# Shaping a nanobody against PhnG

The target was the phosphonate C-P lyase system protein PhnG from Rhizobium album.

Target sequence: MTPRSAVPEAEDRRDWMGVLARAPLDLLRASVEGRRPEARRLVGPEVGRIQLRATAPVTGTPFHLGEATVTRCVVEIDGRHGYAVVLGSDAERAELAAVLDALLQDPHRHATLAAELLEPAAAAITERRRRKAGAAQATAAHFFTAARTP

Starting nanobody, numbered sequentially along the chain: QVQLVESGGGLVQAGGSLRLSCAVSGRTFSTYAMGWFRQAPGKEREFVAGISGSGGITYVADSAKGRFTISRDNAKNSVYLQMDSLKPEDTALYYCAAINRSRLLRIRNPSAVDYWGQGTQVTVSS

All structures here were predicted, and every binding outcome was computed from them rather than measured.

## Round 1: G56K+R101N

The short version for G56K+R101N: likely much better binding. In the binder's CDR3, R101 had formed a salt bridge with target E119 and rested against A114, whereas N101 hydrogen-bonded to E119 and lay against it. Binder position 56, in CDR2, made no steady contact before or after. A compact polar residue may have fitted better beside E119, but neither change was tested alone. This variant became the parent sequence.

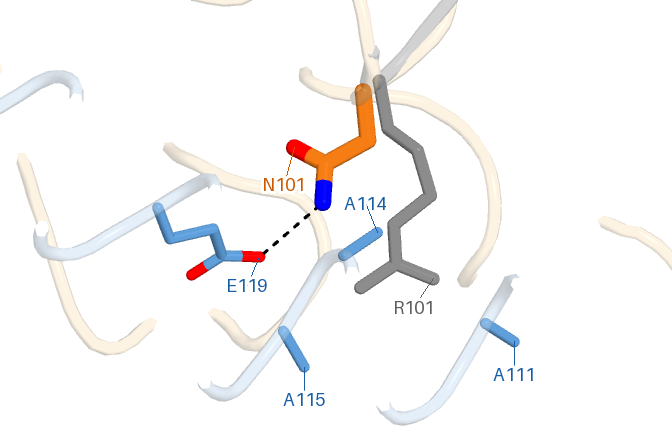
R101N near target A114 and E119, with the old side chain gray, the new one orange and target residues blue. Only one of the repeated predictions is pictured each time, with dashes for its possible hydrogen bonds; the text follows the consensus of the predictions, so the two can differ.

## Round 2: R108N

Relative to the parent sequence, R108N was predicted to bind better. The CDR3 arginine had only grazed target T126, while the asparagine settled against F144. The pose shifted: binder F47 met target F144, binder I57 met target R148, and binder K56 formed a backbone hydrogen bond with target T149. Removing a long, charged side chain probably let the binder approach the target's C-terminal strand. The change was carried forward.

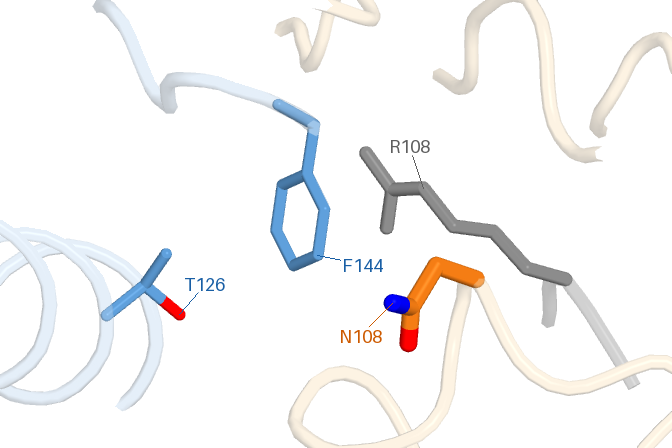
R108N with target T126 and F144.

## Round 3: S102N+Y115G

Carrying S102N+Y115G, the nanobody was expected to bind about as well as the parent sequence. In CDR3, S102 had touched target W16; N102 kept that contact, reached D12 and hydrogen-bonded to H110. Binder position 115 had no steady partner either way. Binder Y59 gained target T126, but binder N100 lost its packing against D12, so gains and losses may have cancelled. The parent sequence stayed.

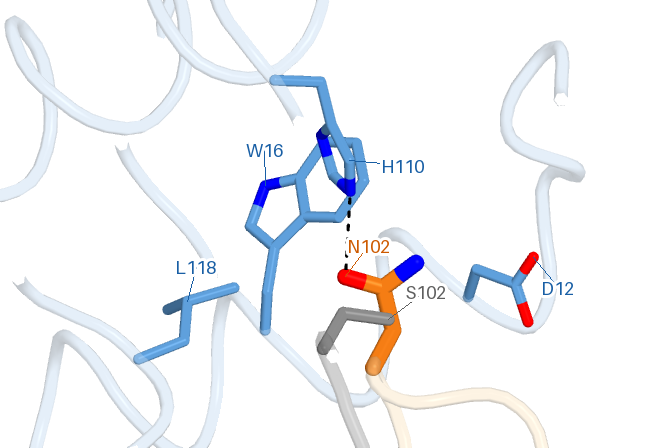
S102N among target D12, W16, H110 and L118.

## Round 4: S102W

The predicted outcome of S102W for engagement of the target was a large loss. The tryptophan spread beyond target W16 to D12, H110, A114 and L118, while binder N100 stopped packing against D12. The added contacts did not explain the loss, although so bulky a ring may have crowded the space between the helices. The change was dropped.

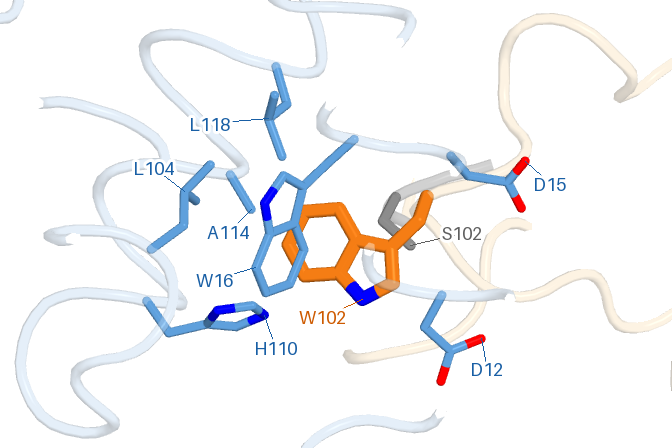
S102W among target D12, W16, H110, A114 and L118.

## Round 5: S52K+I57M

In short, S52K+I57M was predicted to bind far worse. In CDR2, S52 had hydrogen-bonded to target E119, and I57 had lain against E119, A123 and R148. The variant could not be placed reliably and was discarded. Despite its complementary charge, lysine may have been too long for the serine's site, though the methionine could also have been responsible.

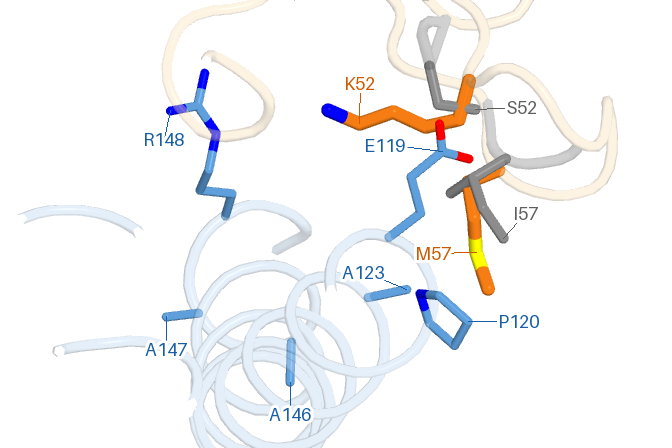
S52K+I57M with target E119, A123 and R148.

## Round 6: S54Y+T58N

Against the parent sequence, S54Y+T58N had much weaker predicted binding. In CDR2, S54 had bonded to target E119 through both backbone and side chain, and the backbone of T58 had paired with that of target A147. No trustworthy pose emerged, and the pair was dropped. Tyrosine probably could not reproduce serine's short-range bond, but its effect was not isolated.

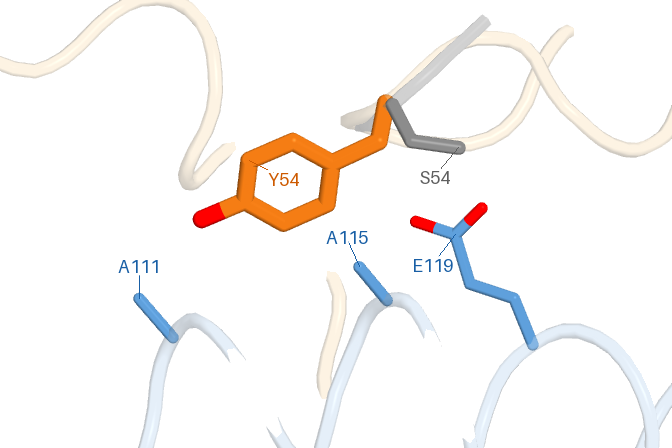
S54Y near target A111, A115 and E119.

## Round 7: S102N

With S102N alone, modelled binding was about the same as for the parent sequence. The asparagine again added contact with target D12 and a hydrogen bond to H110, and binder N100 again lost its packing against D12. This suggested that the two CDR3 residues traded contacts with little net benefit. The change was not kept.

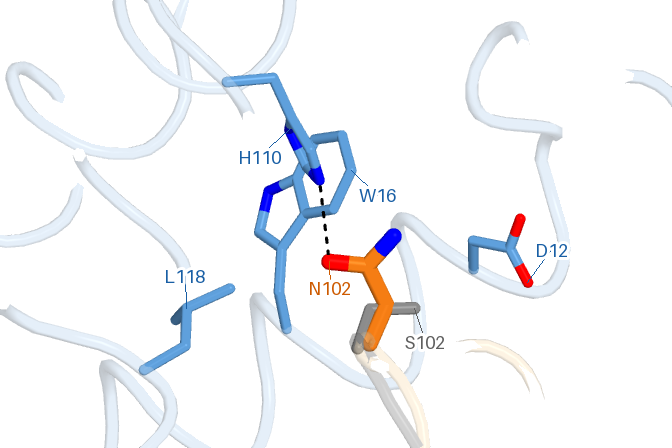
S102N beside target D12, W16 and H110.

## Round 8: S102N+S111G

For S102N+S111G, the computed outcome was essentially no change in engagement. Binder N102 touched target W16 and bonded to H110, while CDR3 position 111 had no steady partner as either residue. Binder Y59 gained target T126, and binder N100 lost both its packing and its hydrogen bond with D12. The glycine appeared to add nothing, and the parent sequence stood.

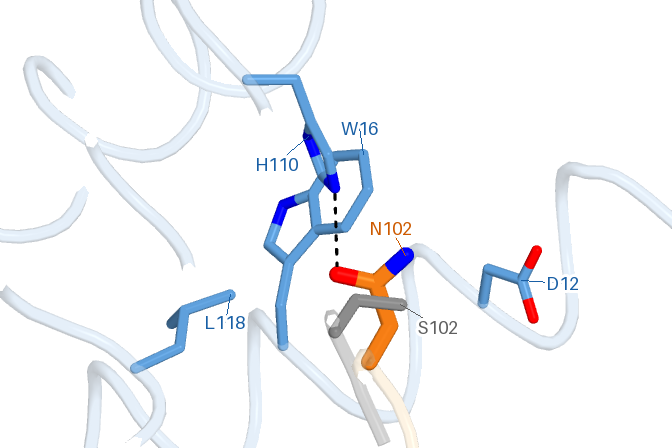
S102N with target D12, W16, H110 and L118.

## Round 9: Y59W+R103S

The short version for Y59W+R103S: little change in predicted binding. In CDR2, W59 kept the tyrosine's contacts with target F144 and A146 and added packing and a hydrogen bond at T126. In CDR3, S103 hydrogen-bonded to target D15, giving up the arginine's salt bridges to D12 and D15 but removing a positive charge near target R4. Binder S102 also bonded to target H110. These effects may have balanced, and neither change was kept.

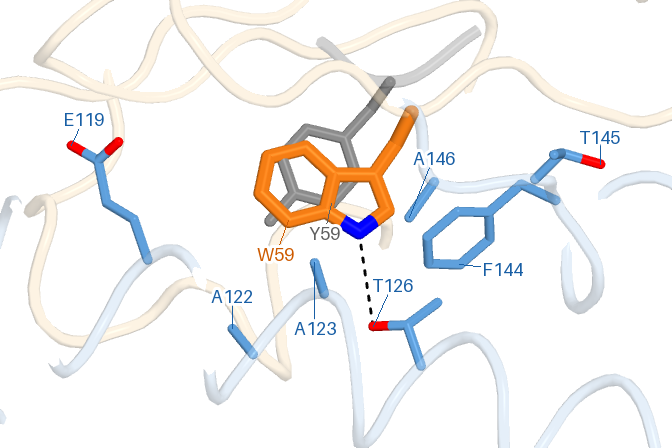
Y59W near target T126, F144 and A146.

## Round 10: T58S+L104V+D114G+Y115N

Relative to the parent sequence, T58S+L104V+D114G+Y115N was expected to bind far worse. Binder S58 lost the backbone pairing with target A147. In CDR3, the shorter V104 still touched target E119 but missed A122, G114 lost the salt bridge to target R4, and position 115 remained unengaged. Binder R103 gained a salt bridge to target E11, but binder I57 and N100 let go of R148 and D12, respectively. Several losses probably added up, and the set was dropped.

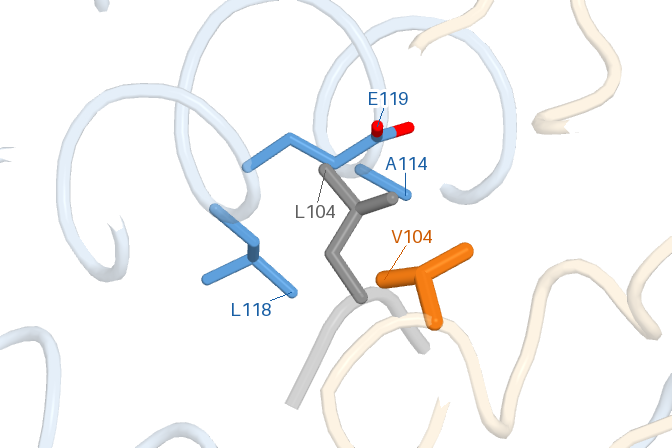
L104V near target A114, L118 and E119, with the old binder laid onto the new pose.

## Round 11: S52R+N100Q+L105V+Y115F

Carrying S52R+N100Q+L105V+Y115F, the nanobody was predicted to be a much weaker binder. In the parent sequence, S52 had bonded to target E119 and N100 to target D12, while L105 in CDR3 had covered target V19, A122 and I125. Binder Y115 had no steady contact. The variant had no dependable pose and was discarded. Longer polar residues or a shorter hydrophobic one could each have spoiled the fit.

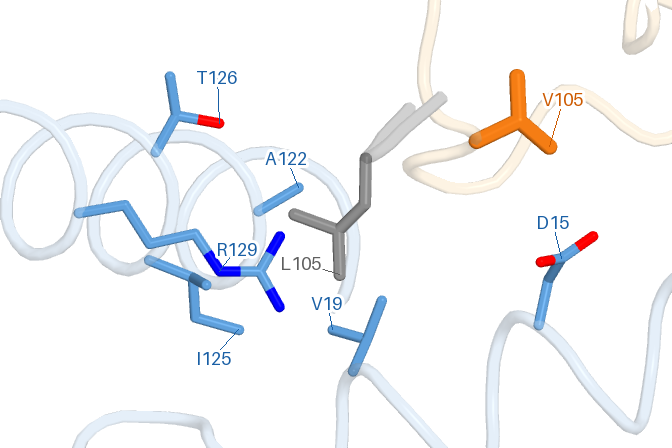
L105V near target V19, A122 and I125, with the variant laid onto the earlier design's pose.

## Round 12: S102F+L105G

The modelled outcome of S102F+L105G was a large loss of engagement. The changes put a ring where serine had touched target W16 and removed the leucine side chain from target V19, A122 and I125. The binder's placement was too uncertain to read new contacts. Crowding and lost hydrophobic burial were both plausible causes, and the parent sequence stayed.

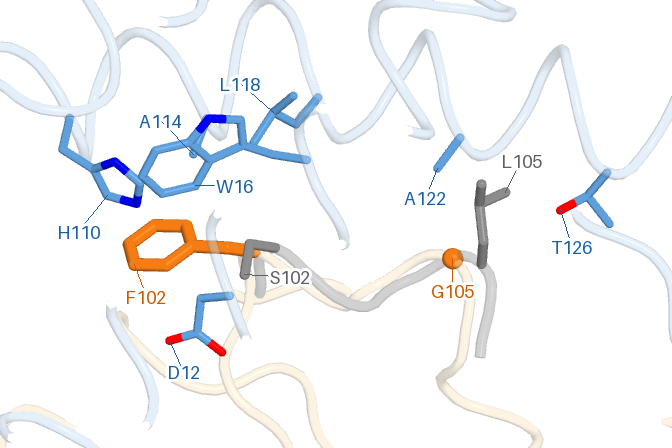
S102F+L105G near target W16, H110 and A122, with the variant superimposed on the earlier design's pose.

## Round 13: L105N

In brief, L105N was predicted to bind far worse. With the leucine that had covered target V19, A122 and I125 replaced, no reliable complex emerged. Asparagine is near leucine in size but polar, so this single change suggested that the patch needed a hydrophobic partner. It was dropped.

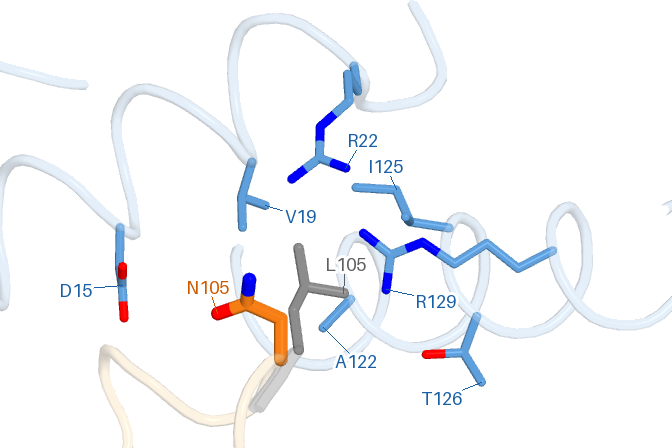
L105N with target V19, A122 and I125.

## Round 14: N100S+S102N+V113Y+Y115G

Compared with the parent sequence, N100S+S102N+V113Y+Y115G was predicted to bind better. Binder S100 kept the hydrogen bond to target D12, while N102 lay against D12 and W16 and bonded to H110. Binder Y59 regained target T126; binder positions 113 and 115 made no steady contact before or after. Since S102N alone had been neutral, the smaller S100 may have made room for it, though indirect effects of the other changes remained possible. All four entered the parent sequence.

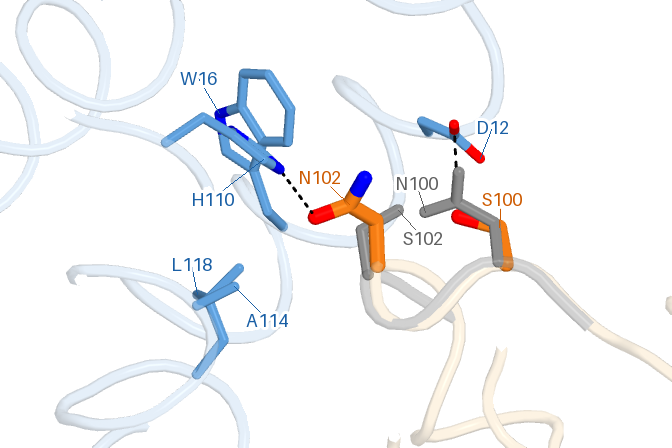
N100S+S102N with target D12, W16 and H110.

## Round 15: L105F+R106I

With L105F+R106I, the nanobody was expected to bind much more weakly than the parent sequence. Binder F105 kept the hydrophobic contacts, reached target R22 and made backbone hydrogen bonds to T126 and R129. Binder I106 lost the arginine's salt bridge to target D15 and only brushed R129. Binder N102 and R103 gained interactions with D15, but the S100 bond and N102 packing at D12 were lost, as was Y59's contact with T126. Either the bulk or the missing charge may have unsettled CDR3, and the pair was dropped.

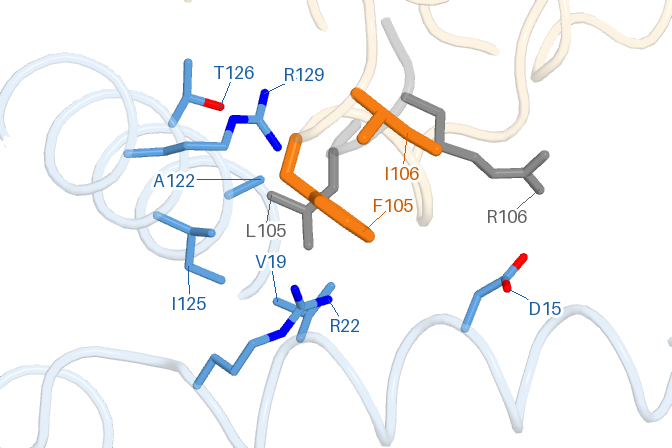
L105F+R106I among target D15, V19, R22, I125 and R129.

## Round 16: S54P+G55A

The predicted outcome of S54P+G55A for engagement was a loss. Binder P54 touched target A115 but, having neither a hydroxyl nor a backbone NH, lost serine's hydrogen bonds to E119. Binder G53 lost its bond there too. Binder A55 exchanged a backbone bond to target T149 for a bond and packing at E119, which apparently did not compensate. The parent sequence was retained.

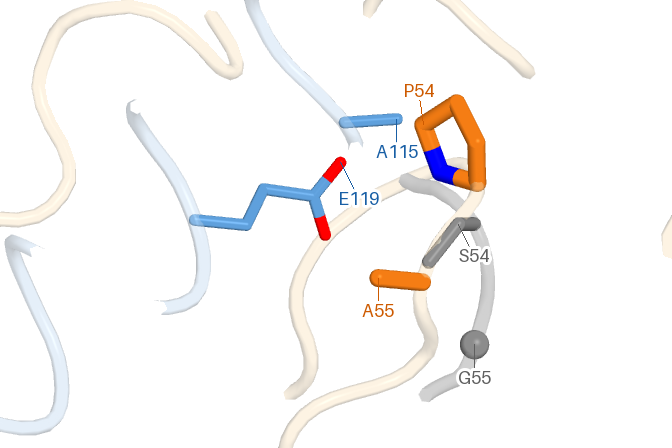
S54P+G55A beside target A115 and E119.

## The resulting design and what PhnG asked of it

The best design came from round 14 and carried G56K+N100S+R101N+S102N+R108N+V113Y+Y115G. Its interface was confidently modelled, and it was predicted to bind far better than the starting nanobody.

Final sequence: QVQLVESGGGLVQAGGSLRLSCAVSGRTFSTYAMGWFRQAPGKEREFVAGISGSGKITYVADSAKGRFTISRDNAKNSVYLQMDSLKPEDTALYYCAAISNNRLLRINNPSAYDGWGQGTQVTVSS

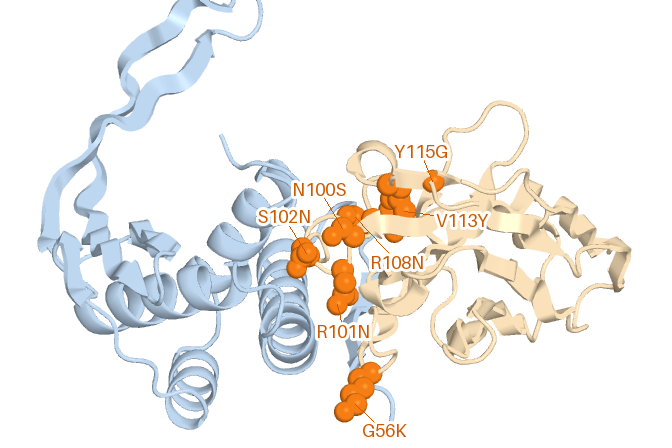
The whole final complex, with the target pale blue, the binder pale orange and side chains that differ from the start as orange spheres.

The predictions favored compact hydrogen-bond donors around target E119, supplied by binder S52, S54, N101 and the G53 backbone. They favored leucine at binder 105 against target V19, A122 and I125, with L104 alongside. Small polar residues suited binder 100 and 102, near target D12 and H110. Binder R103 and R106 met the acidic target residues E11, D12 and D15, although R103 was replaceable when Y59W came with it.

Along target F143 to T149, the favored design paired backbones through binder K56, T58, V60 and D62, and surrounded target F144 with binder F47, Y59, I107 and N108.

The clearest things to avoid were tryptophan at binder 102 and a polar residue such as asparagine at 105. Combined changes also argued, less directly, against long side chains at 52, tyrosine or proline at 54, resizing the leucines and removing the charge at 106. Overall, the predictions favored side chains matched in size and polarity over those that simply touched more of the target.